The target was the ferric iron reductase protein FhuF from Vibrio.

Target sequence: MSQKAKVERYREPMSSASNNGTLSDIEWETLTQLGLKKYRSESVHPLHISSRLLLDKKECLSILNAIMPELGAPDLKVTASLVIKRMAFLVLAPTLYAMSVYNKGLNLTIDNSVFEYPLNERIWQNGMPIFDTQVSLALDERAPWREGVLRQAFSEHLTPLVNVFNEVTGVSKRVLWENVAVRIFSVYERRILPNVANELKAVVEDDLRFIVNAQTHGIFSVEENPVTRFYGKRKPLAEPADPVRMRRTCCYYYKATSPEVYCSNCPLLLKKKHS

Starting minibinder sequence: RTFRDLVEIIREKLTNSKDKKLLNLVVGENDPFVDANALINFVKKYGLGISPDEIIEYVRKLR

The two are predicted to dock like this:
Amino acid sequence: MSQKAKVERYREPMSSASNNGTLSDIEWETLTQLGLKKYRSESVHPLHISSRLLLDKKECLSILNAIMPELGAPDLKVTASLVIKRMAFLVLAPTLYAMSVYNKGLNLTIDNSVFEYPLNERIWQNGMPIFDTQVSLALDERAPWREGVLRQAFSEHLTPLVNVFNEVTGVSKRVLWENVAVRIFSVYERRILPNVANELKAVVEDDLRFIVNAQTHGIFSVEENPVTRFYGKRKPLAEPADPVRMRRTCCYYYKATSPEVYCSNCPLLLKKKHS
Amino acid sequence: RTFRDLVEIIREKLTNSKDKKLLNLVVGENDPFVDANALINFVKKYGLGISPDEIIEYVRKLR
């Protein structure tokens, strides 16, 4: 089955013209550095699939098996964890940056997205092409607009992927949701807040608080907000000098390295010190 | 020797605050799994005298 035929099966939703806008060239330049791309059949990486097709369990399994040796992962659970870790970045970094910094809502639904999966020496060589590059604008009512933007990235993208990766591989949803949570926190705390103008900091901080608030679980289409429990205080560590928020679960990255390399926030580092 | 050490080498080659701010955005994690591709693309764009192959080799040695 050709990639072109699979892509053509998915219809773009009818857009509302009243609240639509575009990204400026400068905004595109920044978001491209975060992995955002416009889909073009002549330039998309040959190793790609329409993101919607990952929700088909057979396609999901096929893609994860293809990625597993390229990551050096020992099994499908580790593969799924590392793929969600990457996809969370590609979906959330541009979405959250554009929403909080530009007041522009990207359509990062799974229907609007393409998953490219090349690796070189276990380093991802991918972005996330999208079909419809129109953005929604936060004209008069920012709060409902914000909720809609976030539902597109979570309810209509990452949540279905977490569910299907769990179903296909048996990897814990708690591990997968913590991978997502860590990405939300790092995008705001390490990328946006240090670089944003002082007059925007209150809005940016309110956006983070909204996402992690237990009462806003509806943006994830999950009965309990799946990321709130991971939002704890950052702790100073001797090395590195910057405080870090320790994970509650292991992302399994160390199982894909030789020798073993642990993430700086890995809970196994505490056990390693006692050894 | 860490991924952060590599980022600091690259930061020392930059001469203006706009480029340093963009570097901070690009390598927000100091984690090669997340940031190495973006760092490679940043280096290609600015021509800083470090090749993509040197970055790949450095990251490979961290593993």
């Amino acid at each position: 089955m050709s990639q072109k035929a699979k892509v053509e099966r998915y219809r773009e939703p009818m857009s509302s013209a009243s609240n639509n806008g575009t990204l400026s060239d400068i905004e595109w330049e920044t978001l491209t550095q975060l992995g955002l791309k416009k889909y073009r059949s002549e330039s998309v990486h040959p190793l790609h699939i329409s993101s919607r097709l990952l929700l088909d369990k057979k396609e999901c399994l096929s893609i994860l098996n293809a990625i597993m040796p390229e990551l050096g992962a020992p099994d499908l659970k580790v593969t799924a964890s590392l793929v969600i870790k990457r996809m969370a970045f590609l979906v959330l970094a541009p979405t959250l940056y554009a929403m909080s910094v530009y007041n522009k809502g990207l359509n990062l639904t799974i229907d609007n997205s393409v998953f490219e999966y090349p690796l070189n020496e276990r380093i991802w060589q991918n972005g996330m092409p999208i079909f419809d590059t129109q953005v929604s604008l936060a004209l008069d009512e920012r709060a409902p607009w914000r909720e809609g933007v976030l539902r597109q990235a979570f309810s209509e993208h990452l949540t279905p992927l977490v569910n299907v990766f769990n179903e296909v591989t048996g990897v814990s949803k708690r591990v997968l949701w913590e991978n997502v949570a860590v990405r939300i926190f790092s995008v705001y705390e390490r990328r946006i807040l240090p670089n944003v103008a002082n007059e925007l900091k209150a809005v940016v901080e309110d956006d983070l608080r909204f996402i992690v608030n237990a009462q806003t679980h509806g943006i994830f289409s999950v009965e309990e907000n799946p990321v709130t429990r991971f939002y704890g205080k950052r702790k100073p560590l001797a090395e590195p000098a910057d405080p870090v928020r320790m994970r509650r679960t292991c992302c399994y990255y160390y199982k894909a390295t030789s020798p073993e390399v642990y993430c700086s926030n890995c809970p196994l580092l505490l056990k390693k010190k006692h050894s | 020797r860490t991924f952060r050490d590599l980022v600091e080498i690259i930061r020392e080659k930059l001469t203006n605050s706009k480029d340093k701010k963009l570097l901070n955005l690009v390598v927000g994690e100091n984690d090669p799994f997340v940031d190495a591709n973006a760092l490679i693309n940043f280096v290609k764009k600015y021509g800083l005298g470090i090749s993509p192959d040197e970055i790949i080799e450095y990251v490979r040695k961290l593993r």

All structures and binding outcomes described here were predicted by computation, not measured.

## Round 1

For N24L, D31F, F33S and A36Q together, the predicted outcome was a large loss of affinity against the starting design, which served as the baseline. Binder Phe33 had packed against target Leu82, Lys85, Trp124 and Tyr253, and binder Ala36 against target Ile123, while the other swapped residues were peripheral. The variant could not be placed reliably, and no single swap could be blamed.

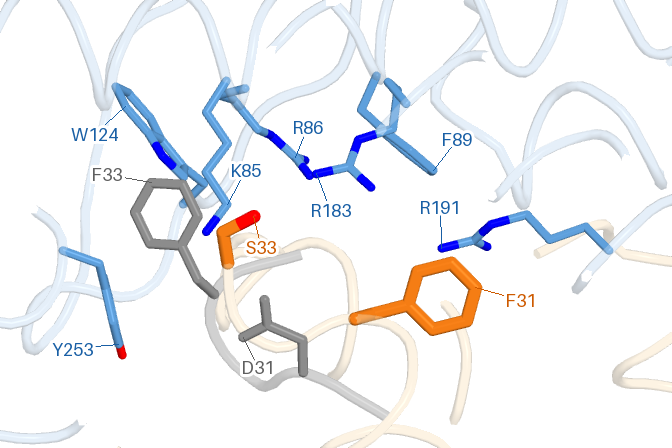
F33S and D31F overlaid on the earlier pose near target Lys85, Trp124 and Tyr253, with old side chains gray, new ones orange and target residues blue. Dashes in these pictures mark polar contacts in a single prediction; the text follows the consensus of the predictions, so the two can differ.

## Round 2

The expected effect of V27S, D31S, K45S and R60K was much weaker binding. No dependable complex emerged. Serine could not reproduce the salt bridge from binder Lys45 to target Glu29, whereas the other positions had only grazed the target. The bridge may have mattered, but it was not tested alone.

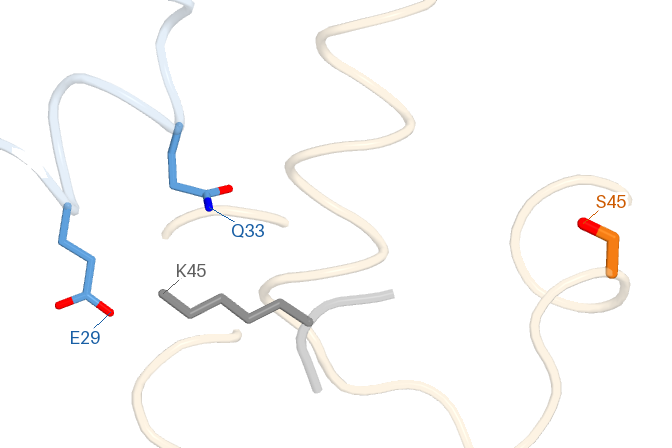
K45S overlaid on the earlier pose, with target Glu29 and Gln33.

## Round 3

Under E29G, the predicted affinity moved downward. The binder's loop residue Glu29 had formed a salt bridge with target Arg183 and a hydrogen bond with target Ser186. Glycine offered only a backbone hydrogen bond to target Arg190, and binder Phe33 lost its packing against target Leu82, Lys85 and Trp124. The carboxylate may have helped seat both the loop and the following helix.

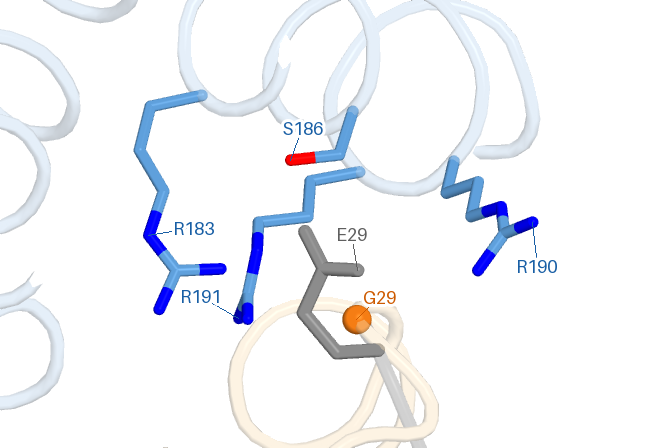
E29G with target Arg183, Ser186, Arg190 and Arg191.

## Round 4

In simulations of the complex, the R4M variant was predicted to bind far less favorably than the baseline. Arg4, in the binder's first helix, had paired with target Asp242 despite lying near the like charge of target Arg190. Methionine made no lasting contact. Binder Asn37 gained a hydrogen bond to the target Trp124 backbone, while binder Phe33 lost contact with target Lys85. The salt bridge apparently outweighed the nearby repulsion.

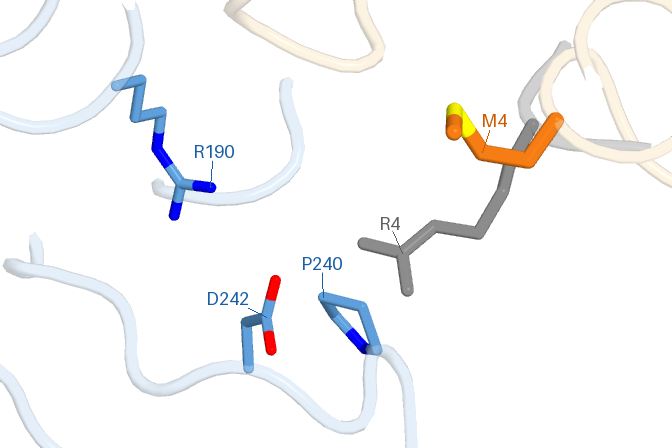
R4M with target Arg190, Pro240 and Asp242.

## Round 5

Modelled binding of the I56W variant showed a large loss relative to the baseline. Ile56, in the binder's fourth helix, had rested against Glu121 and Ile123 in a target loop. The larger indole may not have fitted there, although no trustworthy pose was available to confirm this.

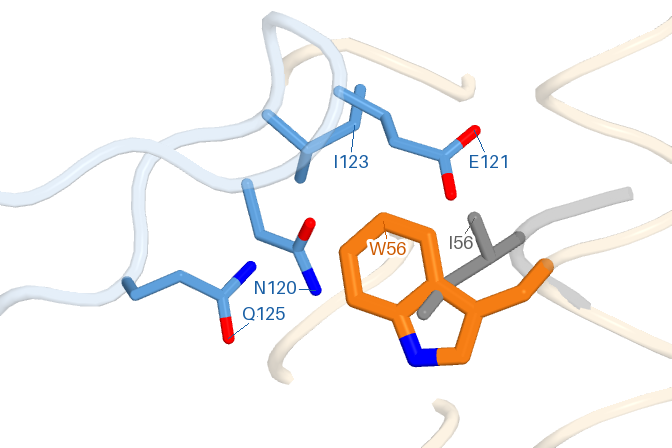
I56W with target Asn120, Glu121, Ile123 and Gln125.

## Round 6

For R4K, F33M, I40K and R63S, the predicted outcome was a steep drop in affinity. The swaps altered the binder's partner for target Asp242, its aromatic ring beside target Trp124, a marginal contact with target Gln125, and the terminal arginine that had packed on target Arg122 and hydrogen-bonded to its backbone. The binding mode became uncertain, and the individual effects could not be separated.

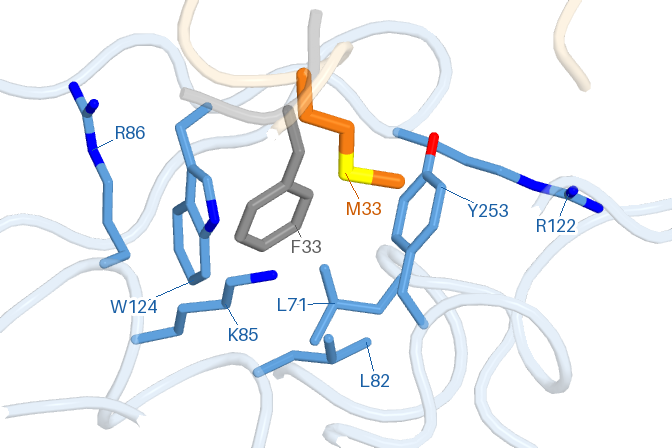
F33M with target Leu82, Lys85, Trp124 and Tyr253.

## Round 7

The expected effect of K21Q was weaker binding. Lys21, in the binder's second helix, had lain against target Asn195 and hydrogen-bonded to its backbone. Glutamine only brushed that residue, and binder Phe33 lost contact with target Lys85. Lysine's longer reach probably suited this site better.

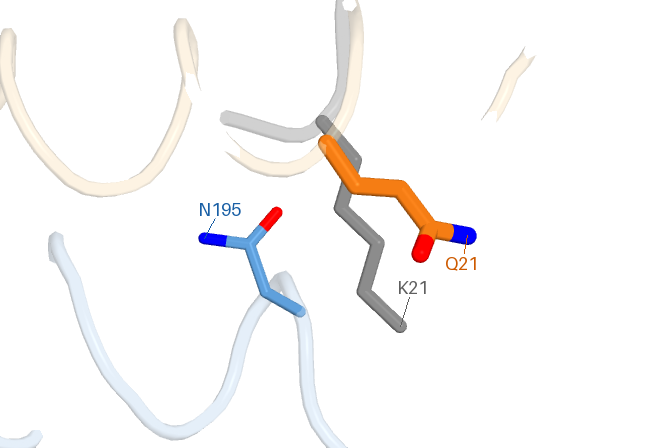
K21Q with target Asn195.

## Round 8

Under F33L, D35L and A36T, all in the binder's third helix, the predicted affinity fell sharply. No reliable pose was found. Leucine could not replace the salt bridge from binder Asp35 to target Arg191, and the other swaps reshaped side chains that had packed around target Ile123 and Trp124. Any of these changes could have contributed.

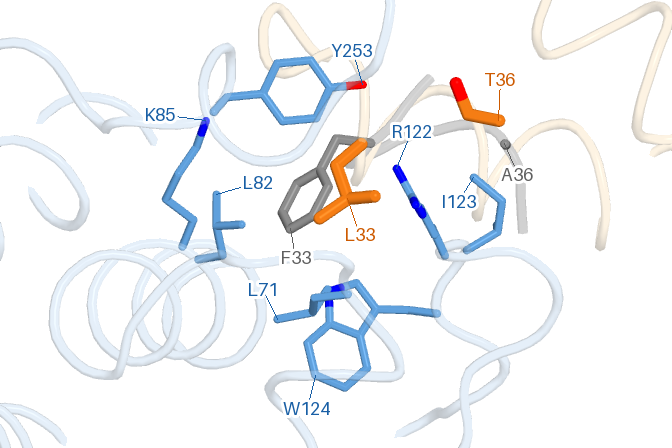
F33L and A36T with target Lys85, Ile123, Trp124 and Tyr253.

## Round 9

In simulations, the R4W variant was computed to bind much less favorably than the baseline. Its position on the target was unresolved. Like methionine, tryptophan lacked the positive charge to pair with target Asp242, suggesting that hydrophobic bulk was no substitute for that salt bridge.

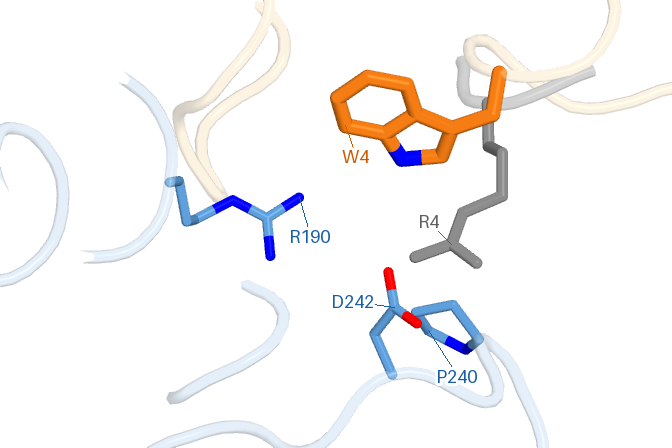
R4W with target Arg190, Pro240 and Asp242.

## Round 10

Computed binding of the E29S variant showed a large loss against the baseline. Serine, like glycine, removed the binder carboxylate that had engaged target Arg183 and Ser186. No credible complex was obtained, so the contacts did not explain why serine fared worse than glycine.

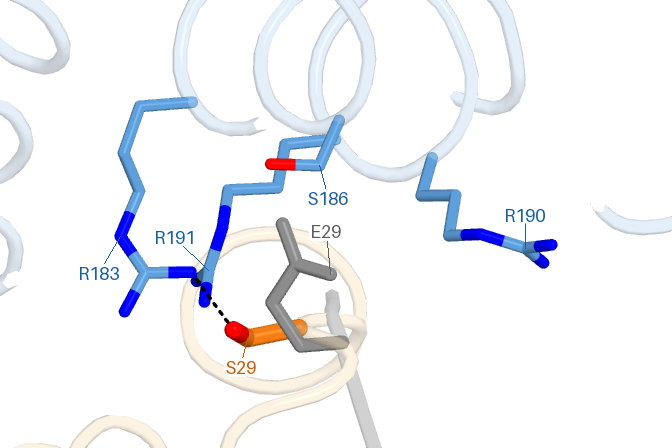
E29S with target Arg183, Ser186, Arg190 and Arg191.

## Round 11

For K21Q, G28A, A36Q and N37L, the predicted outcome was a major loss of affinity. The variant had no well-defined pose. Binder Gly28 had made a backbone hydrogen bond to target Arg190, and binder Ala36 and Asn37 had packed along target Ile123, Trp124 and Gln125. K21Q had been unfavorable alone, and the other swaps may have added strain or crowding.

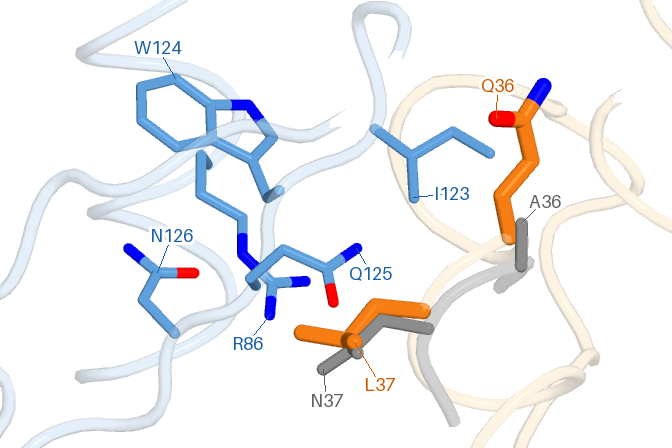
N37L and A36Q with target Arg86, Ile123, Trp124 and Gln125.

## Round 12

The predicted effect of E29G, A38L, P52Q and D53K was stronger binding, and this variant became the baseline. Binder Ala38 had hardly reached target Gln33, whereas leucine packed against the hydrophobic target residues Leu34 and Phe89. Binder Gln52 added a hydrogen bond to target Gln125, while position 53 stayed clear of the target.

Binder Gly29 again gave up the bridge to target Arg183, but binder Asp31 now supplied one. Binder Lys18 also paired with target Glu29, although binder Asp19 came near that same negative charge. As in round 3, binder Phe33 left target Leu82, Lys85 and Trp124. Since E29G alone had been unfavorable, its companions presumably compensated, though none was tested separately.

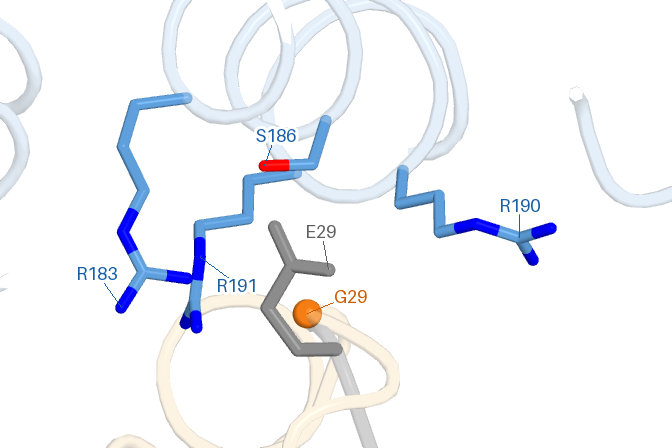
E29G with target Arg183, Ser186, Arg190 and Arg191.

## Round 13

Under Y46R, the predicted affinity moved upward, and the swap was carried forward. Tyr46, in the binder's third helix, had hydrogen-bonded to target Glu29, and arginine formed a salt bridge instead. Binder Lys45 lost its own bridge and packing there, and binder Phe42 stopped packing on target Gln33. Arg46 thus seemed a better partner for the glutamate than the arrangement it replaced.

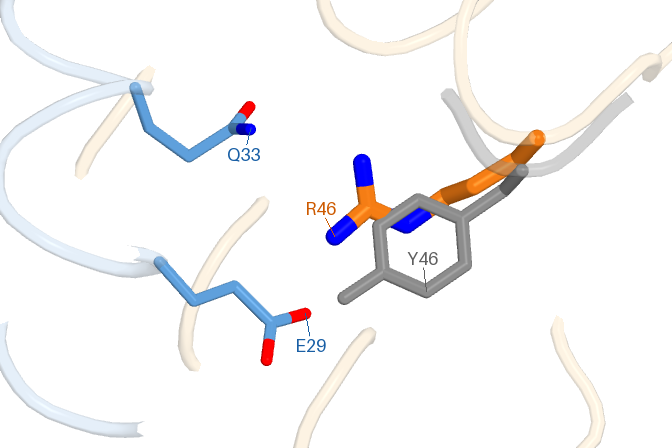
Y46R with target Glu29 and Gln33.

## Round 14

In simulations, the F33D variant was predicted to bind more favorably than the baseline and replaced it. By this stage, binder Phe33 lay against target Arg122, Ile123 and Tyr253. Aspartate kept the packing on Ile123 and Tyr253 and added a hydrogen bond to the tyrosine, which plausibly explained the gain. The earlier serine, methionine and leucine variants had carried other swaps and started from a different set of contacts, so they had not shown that a ring was required.

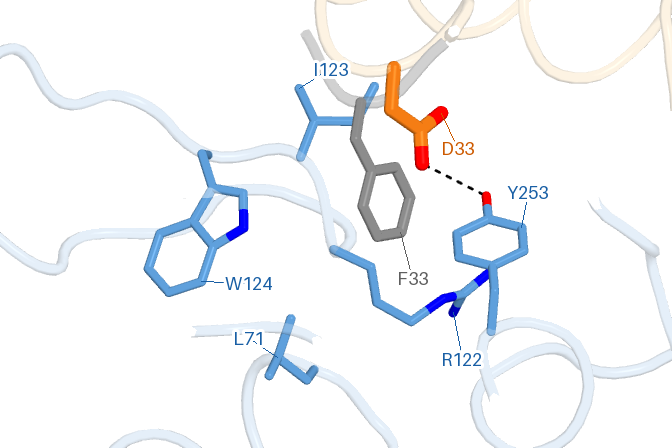
F33D with target Arg122, Ile123, Trp124 and Tyr253.

## Round 15

Modelled binding of the variant with L25Q, V26W, G28E and I56L showed a large loss relative to the baseline. Binder Leu25 had packed against target Leu34, Tyr97 and Arg191, and binder Val26 against target Gln33, with both backbones hydrogen-bonded to Arg191. The variant adopted a different pose. Binder Gln25 bonded to target Gln125, binder Trp26 and Glu28 made only glancing contacts, and binder Leu56 sat on target Ser264 rather than Glu121 and Ile123. Disrupting the compact hydrophobic pair may have dislodged the binder, though the swaps were not separated.

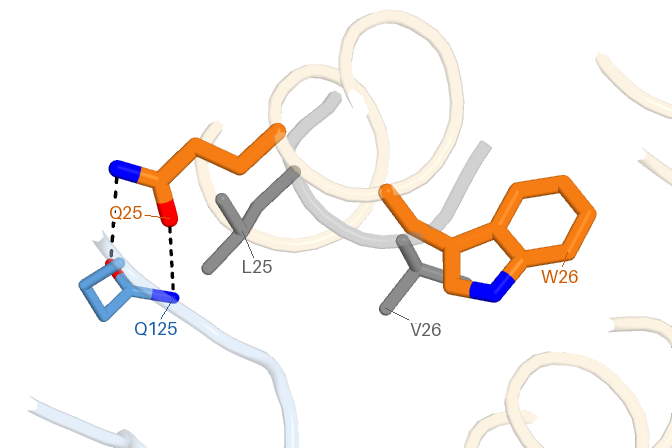
L25Q and V26W with target Gln125, the old binder overlaid on the new pose.

## Round 16

For K18R, N37S and K61G, the predicted outcome was a gain of affinity, and all were kept. Binder Arg18 preserved lysine's packing and salt bridge with target Glu29. Binder Ser37, like the asparagine before it, hydrogen-bonded to target Arg86 and the Trp124 backbone. Position 61 had no persistent target contact in either form. The unchanged contacts did not explain the improvement.

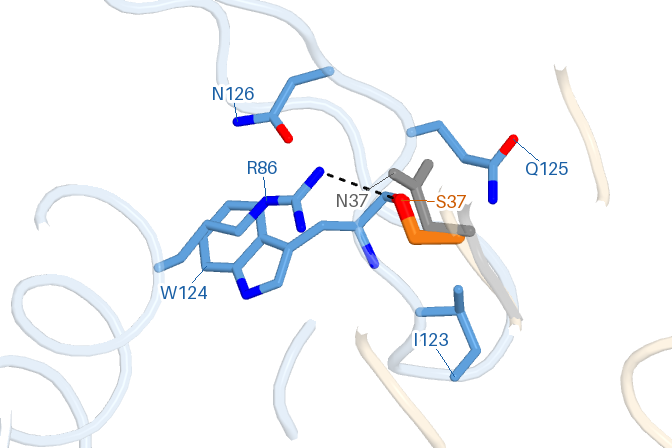
N37S with target Arg86, Ile123, Trp124 and Gln125.

## Round 17

The expected effect of G29D, L38V, F42M and R46H was much weaker binding. Binder Asp29 formed salt bridges with target Arg183 and Arg191, and binder Asn30 gained contacts with target Ser264 and Asn265. Binder Val38 still packed on target Phe89, and position 42 remained marginal. However, binder His46 lost the bridge to target Glu29, binder Leu22 left target Gln33, and binder Arg60 lost its hydrogen bond to the target Glu121 backbone. Given round 13, removing Arg46 was a plausible but unproven cause.

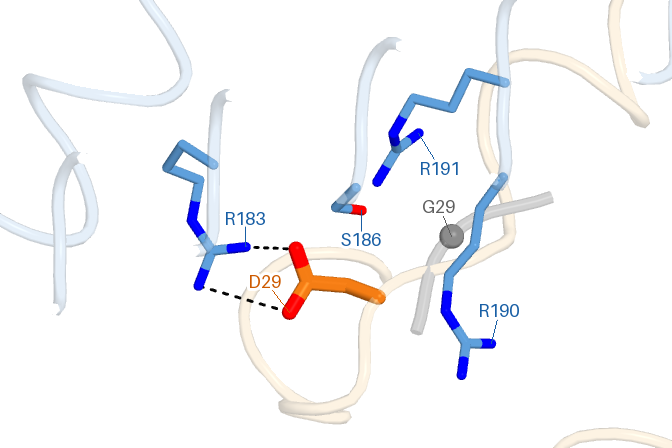
G29D with target Arg183, Ser186, Arg190 and Arg191.

## Round 18

Under R18M, the predicted affinity stayed about the same, and the baseline was retained. Binder Arg18 had packed against target Glu29 and formed a salt bridge with it. Methionine only skimmed target Ile26, Glu29 and Thr30, while binder Gln52 gained packing on target Asn120. The bridge appeared dispensable, perhaps because binder Arg46 already paired with the same glutamate.

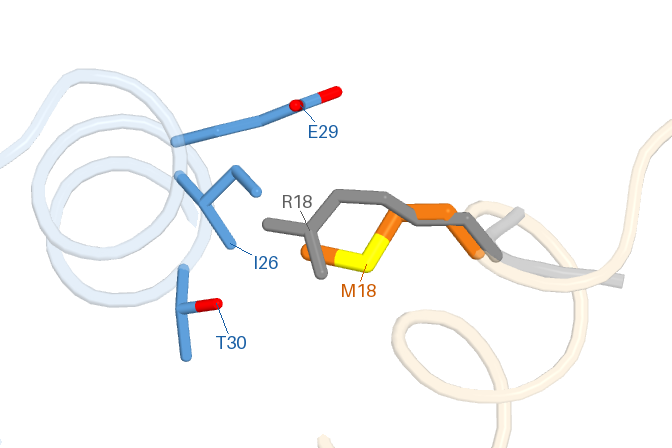
R18M with target Ile26, Glu29 and Thr30.

## Final design and target preferences

The best design was that of round 16, carrying K18R, E29G, F33D, N37S, A38L, Y46R, P52Q, D53K and K61G. Its interface was modelled with confidence, and it was predicted to bind far better than the start.

Final sequence: RTFRDLVEIIREKLTNSRDKKLLNLVVGGNDPDVDASLLINFVKKRGLGISQKEIIEYVRGLR

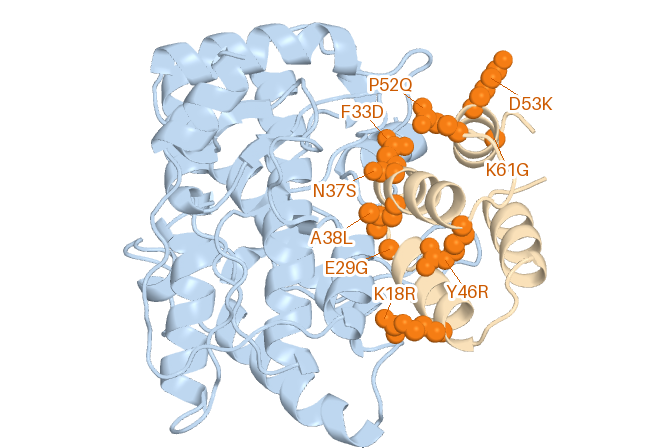
The final complex, with the target pale blue, the binder pale orange and side chains that differ from the start as orange spheres.

The predictions favored aliphatic side chains against the target's helices: binder Leu25 on target Leu34 and Tyr97, binder Leu22 and Val26 on target Gln33, and binder Val34 and Leu38 on target Phe89. Around this packing they favored complementary charges, with binder Asp31 at target Arg183, binder Asp35 at target Arg191 and binder Arg46 at target Glu29. Target Arg191 also bonded to the backbone of binder Leu25 and Val26. Among the side-chain salt bridges, that of binder Arg46 had direct support from a single swap, whereas the charge at position 18 was optional.

Along the target loop around Ile123, the favored design had small polar residues at binder positions 33 and 37, with aspartate bonding to target Tyr253 and serine to target Arg86 and the Trp124 backbone. Binder Ile56 packed on that loop, and binder Arg60 bonded to the target Glu121 backbone.

The predictions disfavored tryptophan at binder position 56, glutamine at 21 and hydrophobic replacements for Arg4, all tested on the starting design, although Arg4 and Lys21 were not among the final contacts. They also argued against changing Leu25 and Val26 along with other interface positions, and against leaving target Arg183 without an acidic partner.